How can a small helical protein hold a surface that mixes polar side chains, exposed backbone and greasy patches? Polar groups give up water when buried and need hydrogen-bond partners in return, while nonpolar ones need a close fit. That is the problem posed by this site on a bacterial flavin reductase like domain-containing protein.

Target sequence: MKSNKEVSTMNKINISNAPAYTSPNSMTLICTEKPDGSTNLATLAFWAFASTNPGKIMFSLNKGAYSLELLAEKKEVVLAIPGVELTGALIGCGTCSGRDTDKAAKVGLTMQEVEGTNIKAPVPCKLLIHATVAQTMDADDHVVHLCDVKGVYGDEDVNAVFGWKGYAEFAAAQQK

Starting minibinder, 71 residues: MDKGERLFYELIKIRDDFRDGARASLADAIETGVAKTEGEIAEAKQATHEAIDEVESVVFTYIQNNMFNGF

Co-folded model of the target and the binder:
Amino acid sequence: MKSNKEVSTMNKINISNAPAYTSPNSMTLICTEKPDGSTNLATLAFWAFASTNPGKIMFSLNKGAYSLELLAEKKEVVLAIPGVELTGALIGCGTCSGRDTDKAAKVGLTMQEVEGTNIKAPVPCKLLIHATVAQTMDADDHVVHLCDVKGVYGDEDVNAVFGWKGYAEFAAAQQK
Amino acid sequence: MDKGERLFYELIKIRDDFRDGARASLADAIETGVAKTEGEIAEAKQATHEAIDEVESVVFTYIQNNMFNGF
């Protein structure tokens, strides 16, 4: 018996479209060390805080990512929350591979030192998290990384860039 | 603009143009009476939603697998 009253407006969607429903989405540049000592950057959106006592973060890398290969060799990362000035870098670092390219030079990034590591980070960033990989978990098309936080650095004056419209657009967020 | 960056924006434009076109076609079907009854309108809305969702999923999947490594 069909009801004349509409009860629900929820539509079934593919999981791949779900990020469009969770905008603004926090964006990162994952910084890792190459064999030659230089820094690789990869645009990464699948990340979260996992614990604050003690500090842990997690992120998920596509199995095709060069960063996954680098992290298999050296379990150290700097997760960077970029400022809105780095919108071009988010796209540029996401559309080429560091395997064949010096991404920082290609996208014209200024890089900064990070305490306690040879890994560099771009400028400007709202937040830098230096961490080491403690565990990984197979997630079919991705590998989840659970990391122990070694250092956290923030700049209150940087306006962070977010992903919008399913990572199709990158812009700052404004709270009302 | 880099070839990879251009392809990214072109794929997003294809996605957005398809969504806008599908929504415009639905609106036209309702306005002109091609979908007239409550049931016909509901079916048209559902078909439009499913088509948009599928195209957006295909574009995202291509970008994730061939361009962005951390999505």

All structures and outcomes here are computed predictions, with no laboratory measurement behind them. Each round edits the parent, meaning the best design so far, and edits always refer to the binder.

## Round 1: S57F

Q: Binder Ser57, in helix 2, packs against target Asn14 and hydrogen-bonds with target Ser16 and Asn17. True or false: S57F would impair recognition?

A: True, predicted recognition is severely impaired, and the parent stays. No reliable bound arrangement emerges. A phenyl ring probably crowds this polar spot, and it lacks serine's hydroxyl.

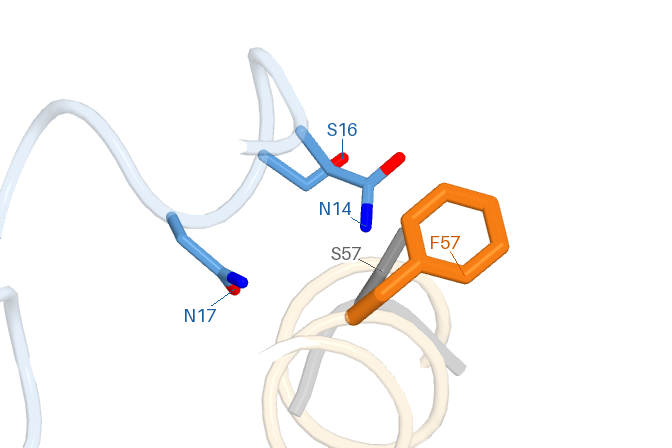
S57F beside target Asn14, Ser16 and Asn17, with the old side chain gray, the new one orange and target residues blue. These views use one predicted model apiece and draw its polar contacts as dashes; the text follows the consensus of the predictions, so the two can differ.

## Round 2: G4H/E5Y/E54N/F60K

Q: Binder Gly4 and Glu54 graze target Thr95 and Asn14, respectively. Binder Glu5 rests on target Ile91, and binder Phe60 on target Ser16 and Tyr167. G4H/E5Y/E54N/F60K: good idea or bad for binding?

A: Bad; predicted binding drops sharply, so the edits are discarded. The binder cannot be placed with confidence, and no single edit can be blamed.

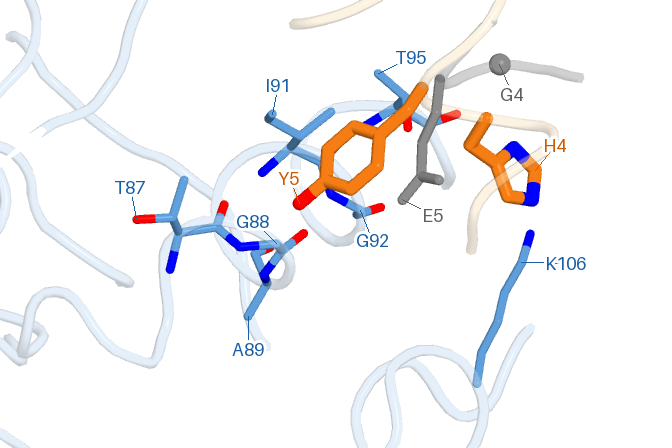
E5Y and G4H, laid onto the parent's pose, near target Gly88, Ile91, Thr95 and Lys106.

## Round 3: E5K

Q: Binder Glu5, in helix 1, leans on target Ile91. What is the impact of E5K on binding strength?

A: Predicted strength is about the same, and Glu5 stays. The lysine touches target Ile91 and Gly88, hydrogen-bonding to the latter's backbone, while binder Asp2 loses its salt bridge to target Lys106. Gain and loss may cancel.

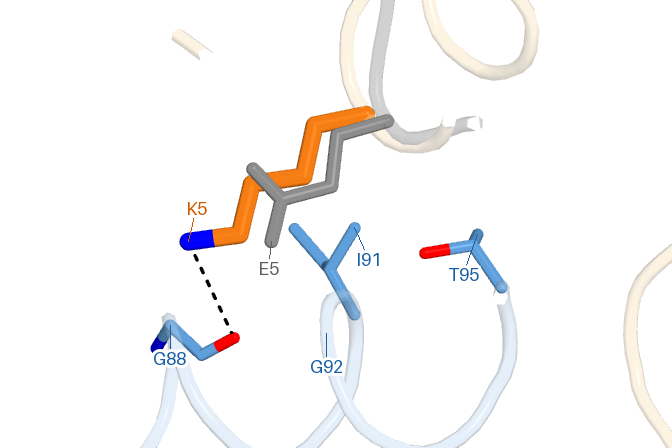
E5K with target Gly88, Ile91, Gly92 and Thr95.

## Round 4: A35V

Q: Binder Ala35 sits in a loop without lasting target contact. Would A35V compromise the hold?

A: Unlikely; the modelled hold hardly changes, and the parent stays. Valine also makes no steady contact, which probably explains the result.

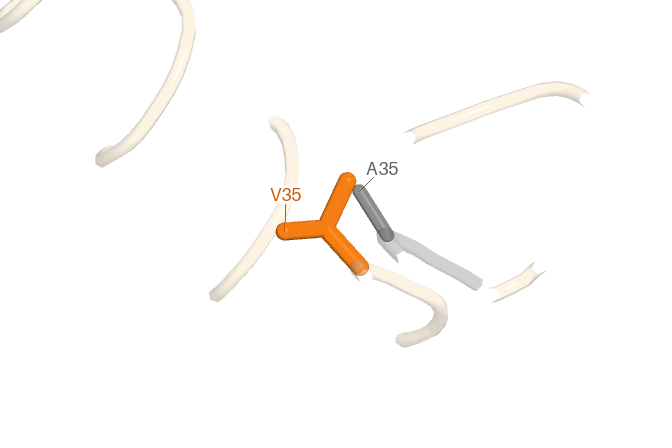
A35V, with no target residue near enough to draw.

## Round 5: F60N

Q: Binder Phe60, in helix 2, lies against target Ser16 and Tyr167. Is the F60N variant a stronger binder than the parent?

A: Yes, it is predicted to be stronger and becomes the parent. The asparagine still touches target Ser16 and hydrogen-bonds to target Asn17. The pose shifts: binder Thr61 and Gln64 gain hydrogen bonds to target Ser16, while binder Phe68 and Asn69 lose some contacts. A compact, neutral amide seems to suit this polar patch.

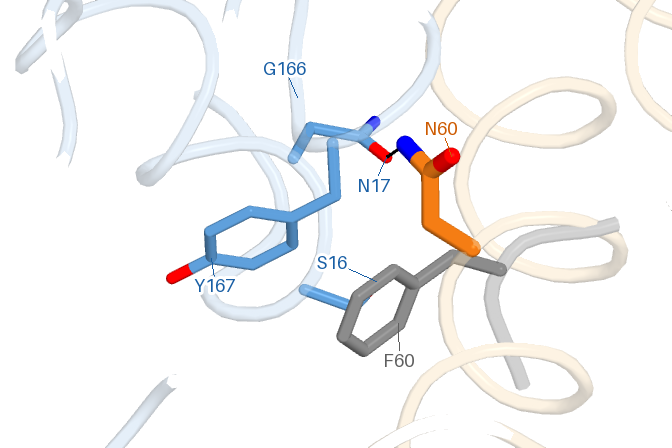
F60N with target Ser16, Asn17, Gly166 and Tyr167.

## Round 6: G4L/R15Y/N69M/F71S

Q: In helix 1, binder Gly4 brushes target Thr95, and binder Arg15 hydrogen-bonds to the backbone of target Lys165. In the tail, binder Asn69 bonds to the backbone of target Ala45 and Asn62, and binder Phe71 touches target Ser97. True or false: G4L/R15Y/N69M/F71S would impair recognition?

A: True, predicted recognition is far poorer, and the parent stays. No dependable pose is found. Losing the arginine and asparagine hydrogen bonds may contribute, but this round cannot separate the edits.

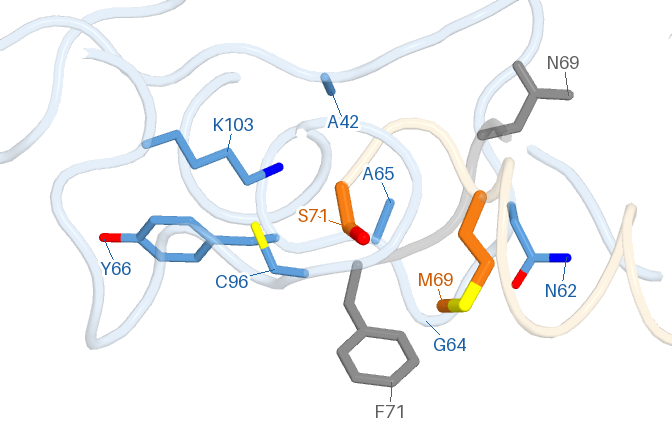
F71S and N69M with target Ala42, Asn62, Tyr66, Cys96 and Lys103.

## Round 7: Y9W

Q: Binder Tyr9, in helix 1, contacts target Ile91. Y9W: good idea or bad?

A: Neither; predicted binding holds steady, and Tyr9 stays. The tryptophan also reaches target Ala168 and Phe170, but binder Phe8 trades target Ala168 for Thr95. The larger ring may mostly redistribute the packing.

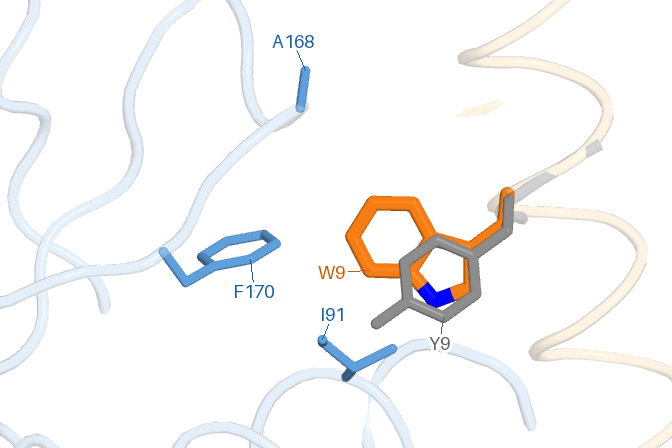
Y9W with target Ile91, Ala168 and Phe170.

## Round 8: E5Y/I12W/M67H/N69A

Q: Binder Glu5, Ile12 and Met67, all helical, rest on target Ile91, Ala168 and Thr95, respectively. Binder Asn69 bonds to target backbone and touches target Phe46 and His142. How does E5Y/I12W/M67H/N69A affect binding strength?

A: Computed strength falls greatly, and the parent stays. Without a trustworthy pose, the cause is uncertain. Added bulk on helix 1 and loss of the tail's asparagine amide are both plausible.

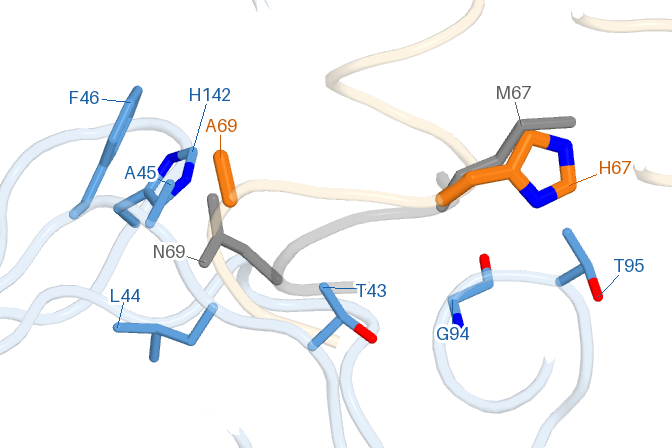
N69A and M67H with target Ala45, Phe46, Gly94, Thr95 and His142.

## Round 9: M67F

Q: Binder Met67, at the end of helix 2, meets target Thr95. Would M67F compromise the hold?

A: Unlikely; the predicted hold is similar, so Met67 stays. The ring covers target Gly94 as well as Thr95, suggesting that either nonpolar side chain serves here.

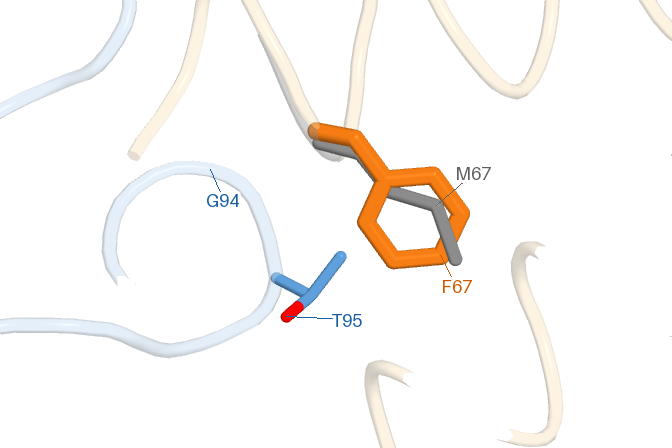
M67F with target Gly94 and Thr95.

## Round 10: E5V

Q: Binder Glu5 now touches target Ile91 and Gly92. Does the E5V variant bind more strongly than the parent?

A: No, it is predicted to be equivalent and is not kept. The valine retains contact with target Ile91, though binder Tyr9 loses its own. Since glutamate, lysine and valine fare alike, charge here seems unimportant.

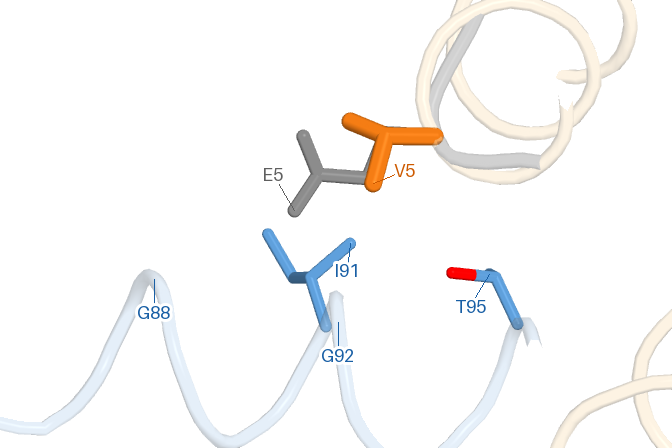
E5V with target Gly88, Ile91, Gly92 and Thr95.

## Round 11: R15Y

Q: Binder Arg15 reaches from helix 1 to hydrogen-bond with the backbone of target Lys165. True or false: R15Y would impair recognition?

A: True, predicted recognition is impaired, and Arg15 stays. The tyrosine finds no steady partner, and new contacts on helix 2 do not compensate. Arginine's long, flexible donor probably reaches backbone that a rigid ring cannot.

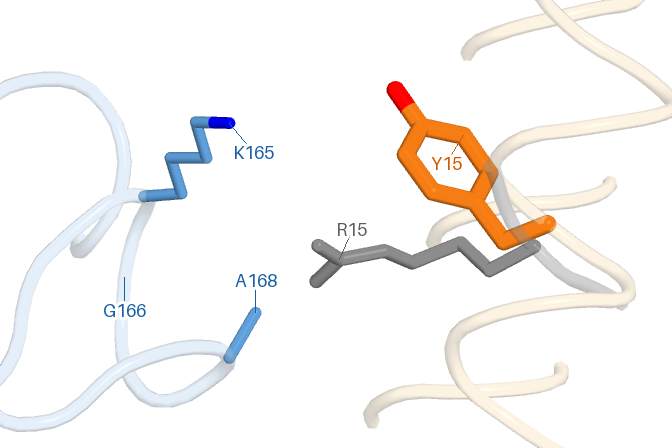
R15Y with target Lys165, Gly166 and Ala168.

## Round 12: T61D

Q: Binder Thr61, in helix 2, hydrogen-bonds to target Ser16. T61D: good or bad for binding?

A: Neither; modelled binding is steady, and Thr61 stays. Aspartate also bonds to target Ser16, so it apparently does the same job.

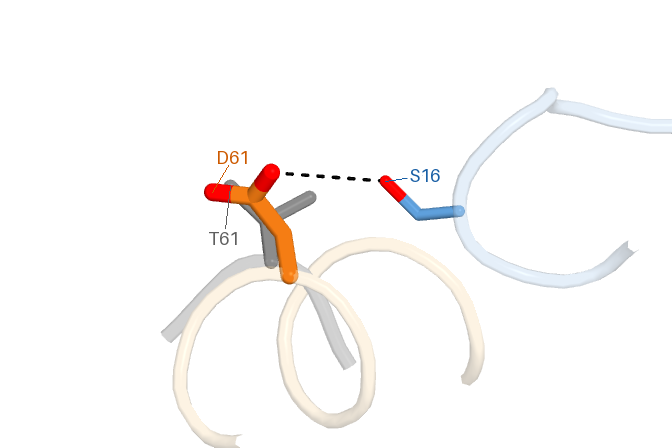
T61D with target Ser16.

## Round 13: F71Q

Q: Binder Phe71, at the tip of the tail, rests on target Ser97. What does F71Q do to binding strength?

A: Predicted strength increases, and F71Q is carried forward. The glutamine lies against target Cys96, and its backbone bonds to target Gly98 and Lys103. Binder Gly70 gains backbone bonds with target Thr43 and Ser67, although binder Asn69 loses its bond to target Ala45. Replacing the ring may let the tail's backbone settle closer.

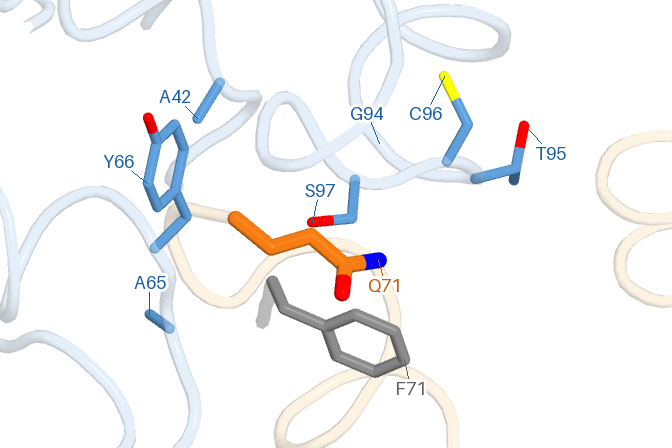
F71Q with target Ala42, Tyr66, Gly94, Cys96 and Ser97.

## Round 14: V34A

Q: Binder Val34 is a loop residue with no persistent target contact. Would V34A compromise the hold?

A: Unlikely; the computed hold is about the same, and the parent stays. Alanine is equally uninvolved, presumably because this loop lies outside the interface.

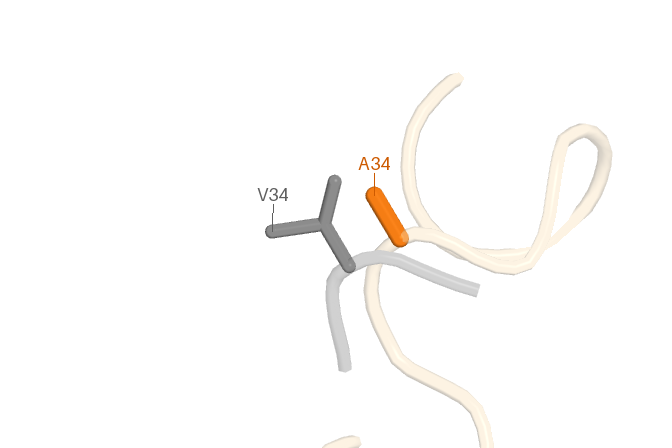
V34A, with no target residue close enough to show.

## Round 15: M1L/F8Y/V34A/F68V

Q: Binder loop residues Met1 and Val34 lack steady target contacts. Binder Phe8, in helix 1, touches target Ile91 and Ala168, and binder Phe68, in the tail, meets target Thr43, Gly94, Tyr167 and Phe170. Is M1L/F8Y/V34A/F68V a stronger binder than the parent?

A: Yes, it is predicted to be stronger, and all four edits are kept. Binder Tyr8 adds packing with target Thr95 and hydrogen bonds to the backbone of target Tyr167 and Ala168. Binder Val68 pairs backbones with target Ala45, while binder Asn69 gains bonds to the backbone of target Ala45 and Phe46. Binder Leu1 and Ala34 remain uninvolved. The new hydroxyl and smaller tail residue are plausible contributors, but neither is tested alone.

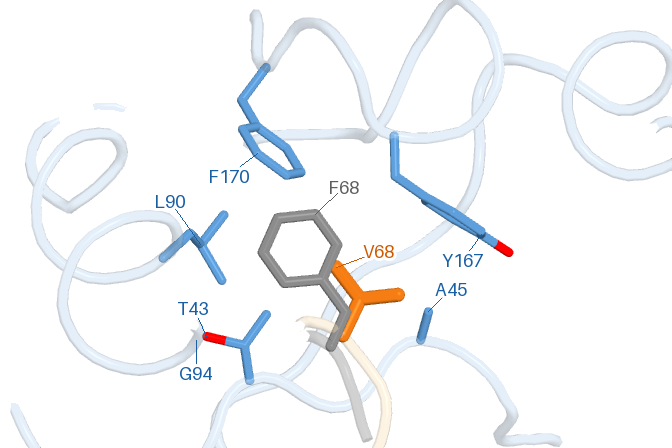
F68V with target Thr43, Ala45, Gly94, Tyr167 and Phe170.

## Round 16: E54G

Q: Binder Glu54, in helix 2, only skims target Asn14. True or false: E54G would impair recognition?

A: False; predicted recognition stays steady, and Glu54 is retained. Glycine's contact is just as marginal. Despite some rearranged contacts elsewhere, this side chain appears dispensable.

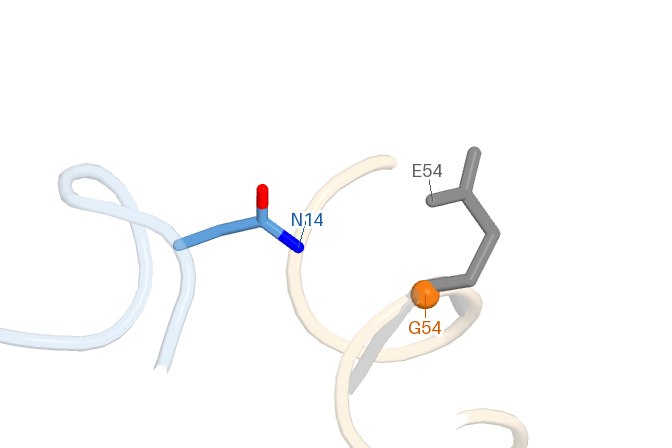
E54G with target Asn14.

## What the predictions favor

The best design comes from round 15 and carries M1L/F8Y/V34A/F60N/F68V/F71Q. Its predicted binding is far better than the starting design's, and its interface is modelled with confidence.

Final sequence: LDKGERLYYELIKIRDDFRDGARASLADAIETGAAKTEGEIAEAKQATHEAIDEVESVVNTYIQNNMVNGQ

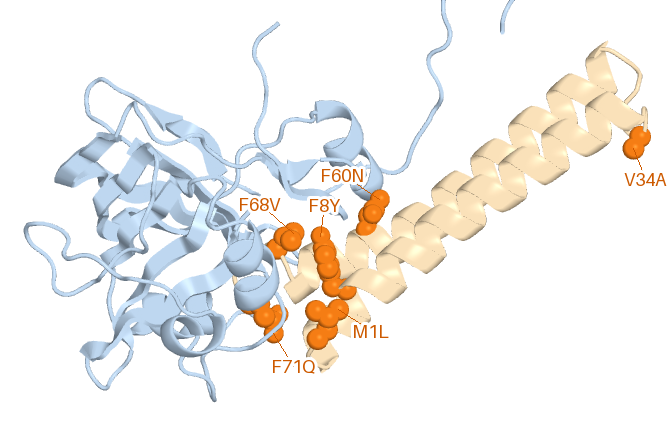
The final complex, with the target pale blue, the binder pale orange and side chains that differ from the start as orange spheres.

Along binder helix 2, the predictions favor polar side chains facing target Asn14, Ser16 and Asn17: a small serine at 57, asparagine at 60, and threonine or aspartate at 61. Binder His49, Asp53, Gln64 and Asn65 also hydrogen-bond to the target, though no edit tests them.

On helix 1, they favor packing around target Ile91 and Ala168, supplied by binder Tyr8 and Ile12, together with donors that reach target backbone, as binder Tyr8 and Arg15 do.

In the tail, they favor backbone pairing with the target through binder Val68, Asn69 and Gly70, with the asparagine's amide adding hydrogen bonds. Glutamine is preferred to phenylalanine at 71, although its contacts vary, and in the final design it simply rests on target Gly94.

Binder positions 5, 9, 34, 35, 54 and 67 tolerate the single edits tried, without predicted gain. The predictions argue against phenylalanine at 57 and tyrosine at 15. Replacing binder Asn69 or putting tyrosine at 5 also calls for caution, though that evidence comes only from combined edits.